# Redesigning a minibinder against a DUF35 protein

The target is a DUF35 domain-containing protein from a Myxococcales bacterium.

Target sequence: MSEPLLPPIDDVARPFFEGALAGELRIPCCPETGRLFFPPREASPFAPRRAHGWQRVSGRGTIWSFVAPHPPLLPYYAERAPYVVVAVALDEEPRVRLVGNLLAAEGGPIEAVAAGEVEIGAPVRAVFERVAPEIALVRWLRL

Starting binder sequence: MLVKKDAPKSERQALIMAEFYETQGVAFAKQVLKEYIKLLKKYPKNKDVRIMIKIMEKYLKEY

Structure prediction before any mutation:
């Protein structure tokens, strides 16, 4: 059984991953306007000379699109295919979309959801799966 | 993010998966790209791998 390729957590993304470990969805925002954006960047796209802020959001959104990726895939994910990856539009700002695996149950395996069960527009909430001692990844659970 | 619902399966997969990796940081996205280049050497005629590489390279130009 292979191990997953894990993100190296850099300073730009660190608050996002710290939030995930704490069970919170933290989203970067413009410090001047409060506008949300994703992914984290060194500077706000709305105010490029300034470091961005961070906002805890509700973790709720709707399925905007999805895929059930087919091989060839990176080894860890190839061993678990088929699985579903959703792009979720956040309730607070639907132009901000986050991507993650769709789960049948919190804490369950990523391969438990069939592609035919997925409904675009369905409401979901963020949950967090610890994949390493210092890394949790965002997953999505149907409400 | 430019994921289209009606795009071909290979393109939609690549857009969503590239977005998944890009959102975890530039260093990770570069690492994943190197792994896909290894996959291309193993499967040189595979269009899903080729499309994934193309899209990852496009996203990484923004960094």
């Amino acid at each position: 059984m292979s191990e997953p390729l894990l993100p190296p957590i850099d300073d730009v993304a660190r608050p996002f991953f710290e939030g995930a470990l704490a069970g919170e969805l933290r989203i970067p925002c413009c410090p001047e306007t409060g506008r949300l954006f994703f992914p984290p960047r060194e500077a706000s796209p709305f105010a490029p000379r300034r470091a961005h802020g961070w906002q805890r959001v509700s973790g709720r959104g709707t399925i905007w699109s999805f895929v059930a990726p087919h091989p060839p895939l990176l080894p860890y994910y190839a061993e678990r295919a088929p699985y579903v990856v959703v792009a979720v539009a956040l309730d607070e700002e639907p132009r901000v979309r986050l991507v993650g695996n769709l789960l049948a149950a919190e804490g369950g395996p990523i391969e438990a959801v069939a592609a035919g069960e997925v409904e675009i527009g369905a409401p979901v909430r963020a949950v967090f799966e610890r994949v390493a001692p210092e890394i949790a990844l965002v997953r999505w659970l149907r409400l | 993010m430019l994921v289209k619902k009606d795009a071909p399966k290979s393109e939609r997969q690549a857009l969503i998966m590239a977005e998944f990796y890009e959102t975890q940081g530039v260093a990770f996205a570069k690492q994943v790209l190197k792994e896909y280049i290894k996959l291309l050497k193993k499967y040189p005629k595979n269009k899903d791998v080729r499309i994934m590489i193309k899209i990852m390279e496009k996203y990484l130009k923004e960094y």

All structures and binding changes described here are computed, not measured in the lab.

## 1. F28N+D48E

We begin with F28N+D48E, which is predicted to leave binding about the same. The substitutions lie in the binder's second and third helices. Neither the starting design nor this mutant can be placed reliably on the target, so there are no contacts to compare. The starting design remains the parent sequence, on which the next mutant is built.

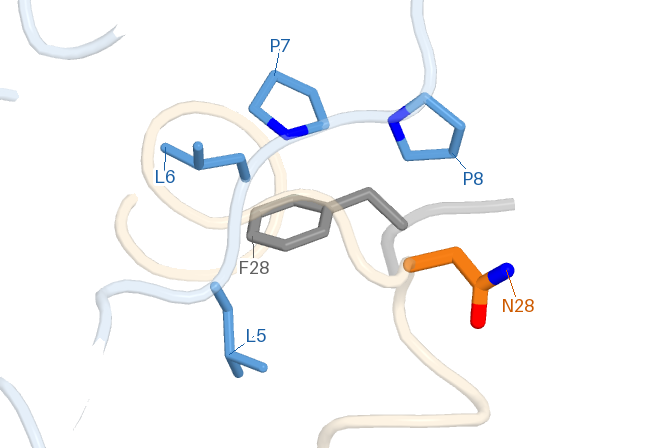
F28N is shown with the old side chain in gray, the new one in orange, and target Leu5, Leu6, Pro7 and Pro8 in blue. In every panel, a dashed line is a polar contact in that particular model; the text goes by what most predictions agree on, which may be fewer bonds.

## 2. Q24L+Y63F

Carrying Q24L+Y63F, the binder is expected to bind much like the parent sequence. Both substitutions remove polar groups: an amide in helix 1 and a hydroxyl on the last residue. The binder's position stays uncertain, and neither is kept.

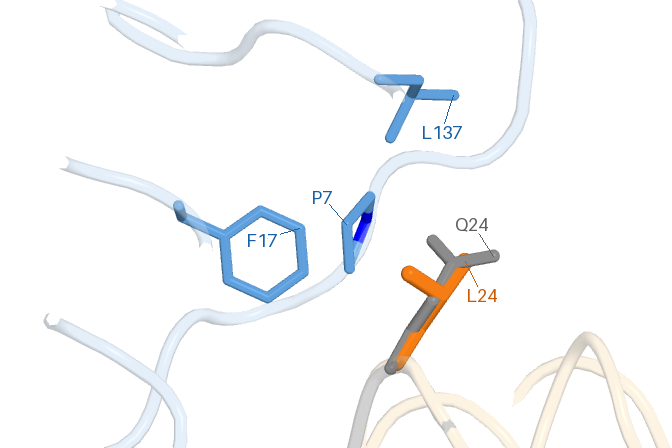
Q24L is shown with target Pro7, Phe17 and Leu137.

## 3. A27V

Following A27V, predicted affinity stays near that of the parent sequence. Valine adds a branched side chain to the binder's helix 2, but without a trustworthy binding mode, this says little about the room available there. Ala27 stays.

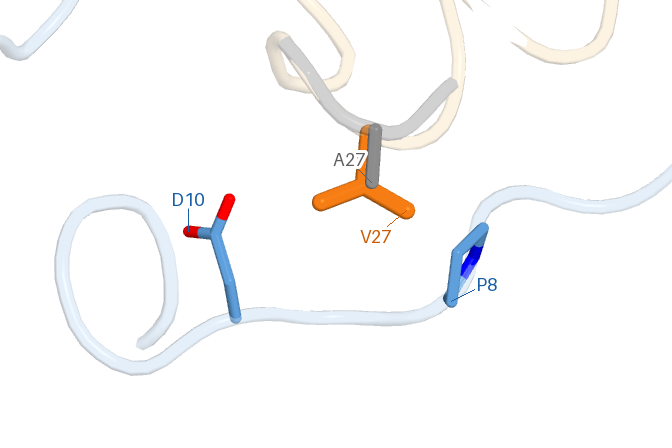
A27V is shown with target Pro8 and Asp10.

## 4. F28Y+Y63H

For F28Y+Y63H, the prediction is essentially no change in binding. Binder positions 28 and 63 keep aromatic rings but become more polar. No dependable arrangement of the complex emerges, and the pair is set aside.

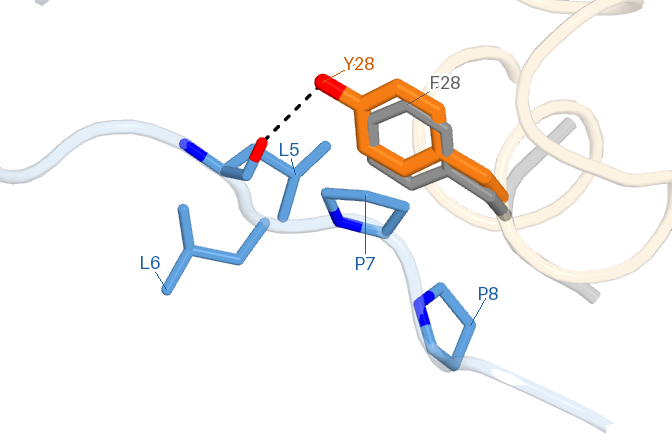
F28Y is shown with target Leu5, Leu6, Pro7 and Pro8.

## 5. S10T+E35D

With S10T+E35D, the binder is modelled to bind about as well as the parent sequence. Threonine adds a methyl group in helix 1, and aspartate shortens an acidic side chain in helix 2. The interface remains undefined, and neither substitution is retained.

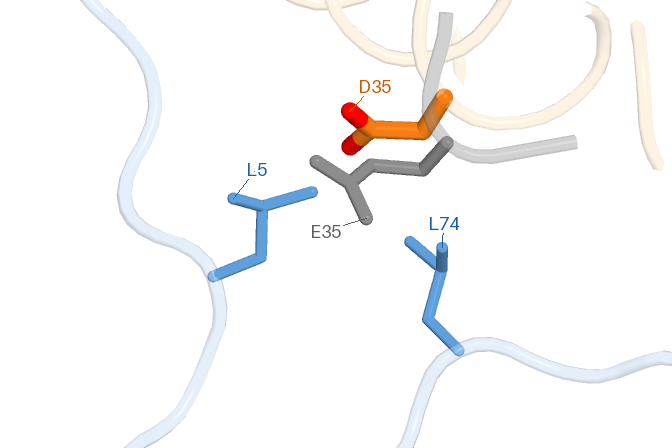
E35D is shown with target Leu5 and Leu74.

## 6. E19L+F28L

After E19L+F28L, computed affinity rises far above that of the parent sequence. The binder now takes a well-defined position. Its Leu19, in helix 1, rests against target Val99, while its Leu28, in helix 2, meets target Leu5 and Pro7.

Replacing glutamate plausibly avoids burying a charge against a hydrophobic strand, and leucine may fit the target's N-terminal loop better than a rigid ring does. Because the substitutions arrive together, neither can take sole credit. This mutant becomes the parent sequence.

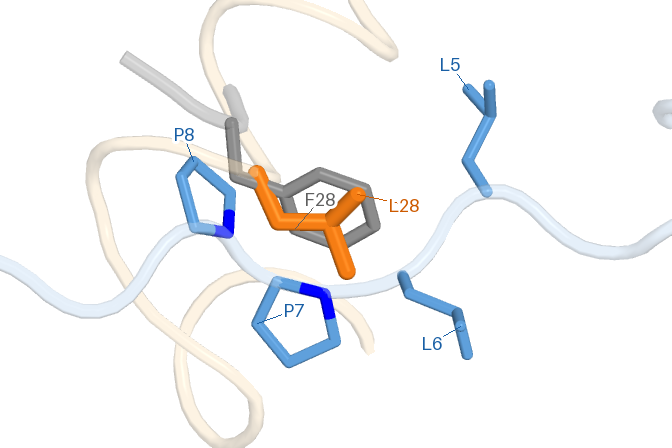
F28L is shown with target Leu5, Leu6, Pro7 and Pro8.

## 7. L28I

Next comes L28I, which is predicted to reduce binding. Binder Ile28 still touches target Leu5 and Pro7, and adds Leu6. Elsewhere, binder Gln31 loses target Pro8, and binder Leu39 trades target Leu74 for Pro72.

Isoleucine branches closer to the backbone than leucine and is less favorable in helices, so it may shift how helix 2 lies against the target. Leu28 stays.

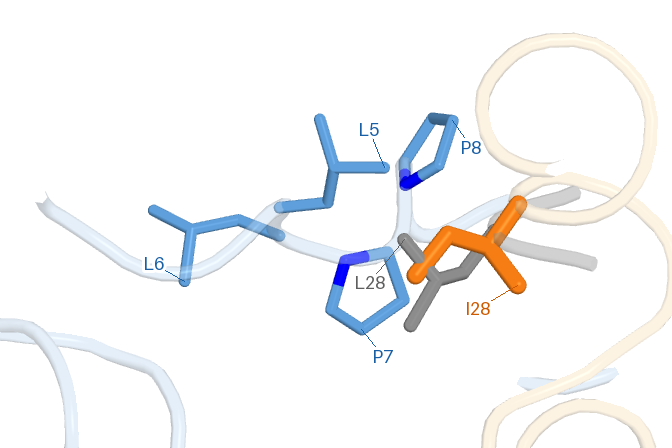
L28I is shown with target Leu5, Leu6, Pro7 and Pro8.

## 8. V3L+Y36F

Carrying V3L+Y36F, the binder is expected to bind worse than the parent sequence. In the binder's opening loop, Val3 touches target Trp64 and Ser65, whereas Leu3 reaches only Trp64. In helix 2, Phe36 keeps tyrosine's contact with target Leu74 and adds Pro72.

Binder Ile16, Met17 and Leu39 lose target Ser65, Val85 and Leu74, respectively. These scattered losses suggest a looser overall fit, which either substitution could cause. Both are dropped.

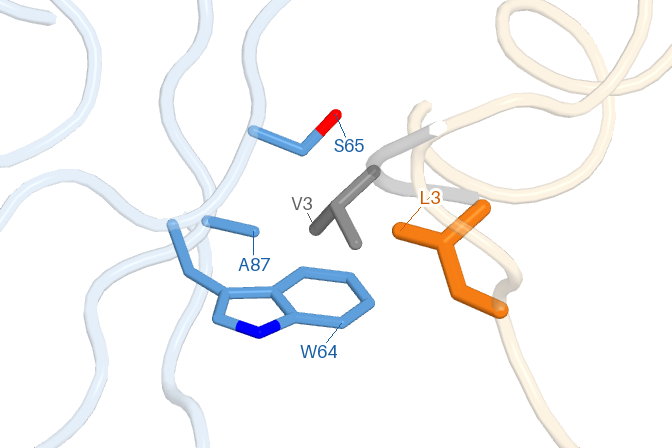
V3L is shown with target Trp64, Ser65 and Ala87, with the old binder superimposed on the new pose.

## 9. Y43W

Following Y43W, predicted affinity increases over the parent sequence. Tyr43, in the loop after the binder's helix 2, lies against target Pro72, yet Trp43 makes no consistent target contact. Binder Leu39 also loses target Leu74. The contacts do not explain the gain, but Y43W joins the parent sequence.

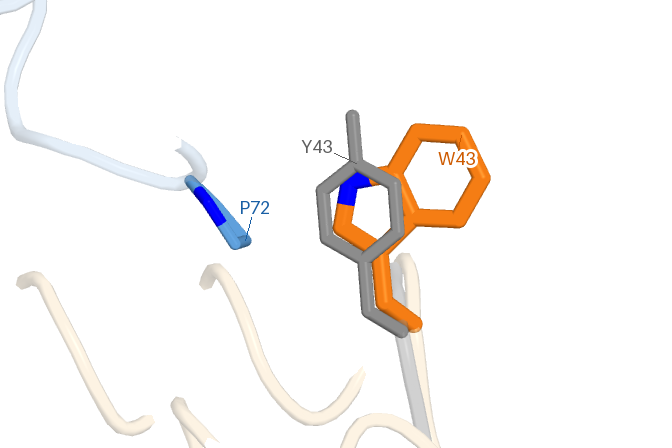
Y43W is shown with target Pro72.

## 10. A27V

We revisit A27V in the current parent sequence, and the prediction is a large loss of binding. Binder Ala27 sits against target Pro8, and so does Val27. With the partner unchanged, a likely explanation is that two extra methyl groups crowd a close-fitting spot. The neutral result in mutant 3 probably reflects the absence of a defined interface to disrupt. Alanine is retained.

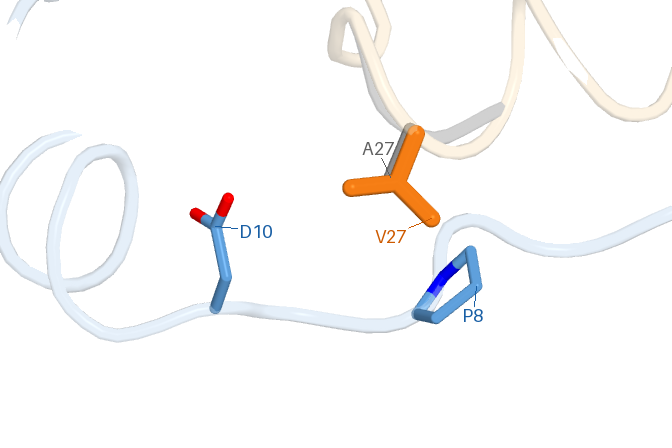
A27V is shown with target Pro8 and Asp10.

## 11. A7L+Y59K

With A7L+Y59K, the binder is modelled to bind better than the parent sequence. Neither position 7, in the opening loop, nor position 59, in helix 3, touches the target consistently before or after.

Elsewhere, binder Lys4 gains target Trp64, binder Leu28 gains target Leu6, and binder Tyr36 forms a hydrogen bond to the backbone of target Pro72. Binder Met17, Gln31 and Glu35 lose target Val85, Pro8 and Leu74, respectively. The benefit appears indirect, perhaps arising from how the helices settle. Both substitutions are carried forward.

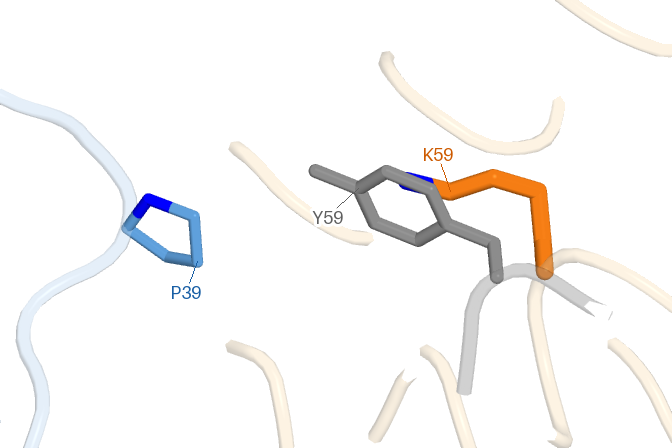
Y59K is shown with target Pro39.

## 12. A27V

When A27V is applied to this updated parent sequence, computed affinity falls sharply. Binder Ala27 rests on target Pro8, whereas the valine mutant can no longer be placed reliably at all. This supports the inference that helix 2 approaches the target too closely here for a branched side chain. The substitution is discarded.

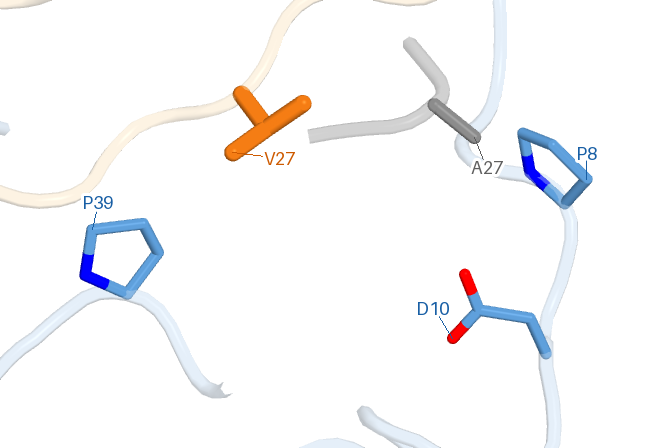
A27V is shown with target Pro8, Asp10 and Pro39, with the mutant superimposed on the earlier design's pose.

## 13. L15W+N46S

For L15W+N46S, the prediction is enhanced binding. Binder position 15 lies in helix 1 and position 46 in the loop before helix 3. Neither has a persistent target partner in either design.

Binder Ser10, however, gains a hydrogen bond to target His70, while binder Leu39 and Trp43 pick up target Leu74 and Pro71, respectively. Binder Lys4 loses target Trp64, and Leu39 loses target Leu73. A better fit along the target's proline-rich loop may account for the gain, though the two substitutions' roles cannot be separated. Both enter the parent sequence.

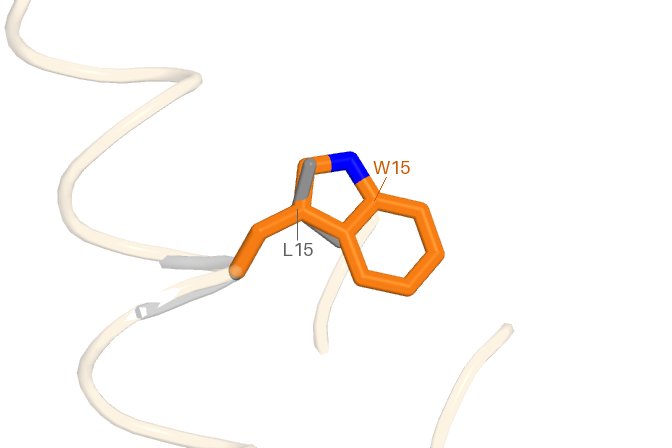
L15W is shown with no target residue near enough to be drawn.

## 14. E22Y

Carrying E22Y, the binder is expected to bind far worse than the parent sequence. Glu22, in the binder's helix 1, leans on target Pro39; with tyrosine there, the whole binding mode becomes uncertain. Aromatic rings often stack well on proline, but this site may lack room for one. Glu22 stays.

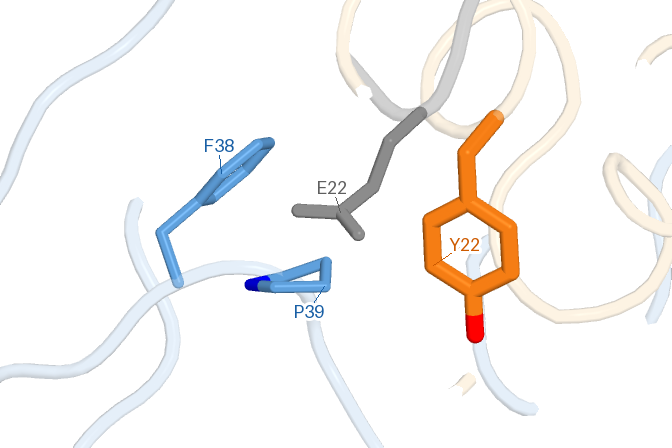
E22Y is shown with target Phe38 and Pro39.

## 15. K5F+Q24F

After K5F+Q24F, predicted affinity drops far below that of the parent sequence. Beforehand, Lys5 in the binder's opening loop contacts target Trp64, and Gln24 in helix 1 contacts target Leu137. The mutant has no dependable placement.

Polar side chains can pack against hydrophobic partners through their flexible carbon chains, and rigid rings may not fit the same spaces. Either substitution could be responsible, and neither is kept.

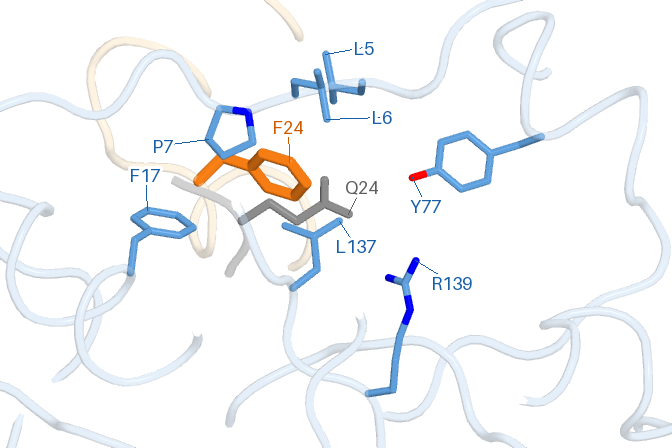
Q24F is shown with target residues including Pro7, Phe17, Tyr77 and Leu137.

## 16. M17N+L40H

We turn to M17N+L40H, which is predicted to weaken binding. In the binder's helix 1, Met17 contacts target Pro69 and Val85, while Asn17 only grazes target Leu73. In helix 2, Leu40 meets target Pro72, while His40 has no regular partner.

The hydrogen bonds from binder Ser10 and Tyr36 disappear, as does binder Trp43's contact with target Pro71. Binder Thr23 gains target Phe38, and binder Glu35 and Tyr36 gain target Leu74, but this apparently cannot offset placing polar groups against a nonpolar surface. Both substitutions are dropped.

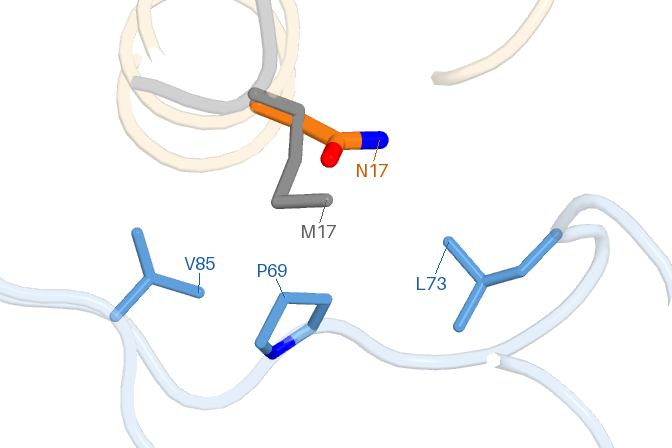
M17N is shown with target Pro69, Leu73 and Val85.

## What the predictions favor

The best design is mutant 13, which carries A7L+L15W+E19L+F28L+Y43W+N46S+Y59K. Its interface is confidently modelled, and it is predicted to bind far better than the starting design.

Final binder sequence: MLVKKDLPKSERQAWIMALFYETQGVALAKQVLKEYIKLLKKWPKSKDVRIMIKIMEKKLKEY

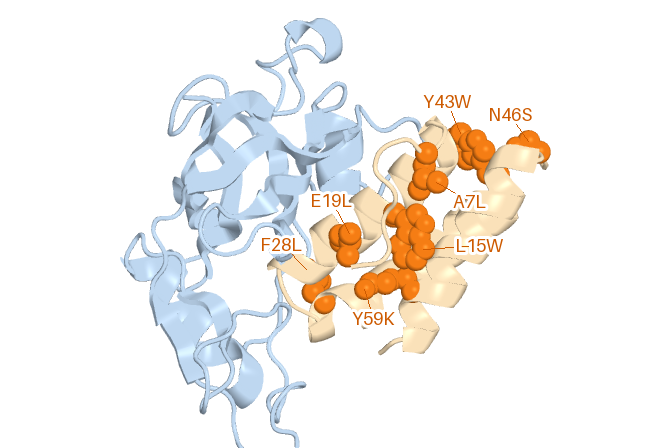
The final complex is shown with the target in pale blue, the binder in pale orange, and side chains that differ from the start as orange spheres.

The predictions favor a largely hydrophobic helix 1 face against the target's strands. Binder Ile16, Met17 and Phe20 gather around target Val85, and binder Leu19, Phe20 and Thr23 cover target Val99. Polar residues add hydrogen bonds: binder Arg12, Gln13 and Thr23 reach the backbone of target Phe66, His70 and Val99, respectively, and binder Ser10 also bonds to His70.

Against the target's N-terminal loop, the favored binder residues are a small alanine at 27 and leucine at 28. The target's Pro71 to Leu74 stretch suits nonpolar side chains, supplied by binder Val32, Leu39, Leu40 and Trp43, with Tyr36 bonding to the target backbone. Positions outside the interface also merit testing, since they may help indirectly.

The predictions disfavor valine at binder position 27, isoleucine at 28 and tyrosine at 22. On the evidence of paired substitutions only, they also argue against V3L+Y36F, phenylalanines at 5 and 24, and polar replacements at 17 and 40. Overall, they favor nonpolar side chains sized to fit each site, without extra bulk where the binder already sits close.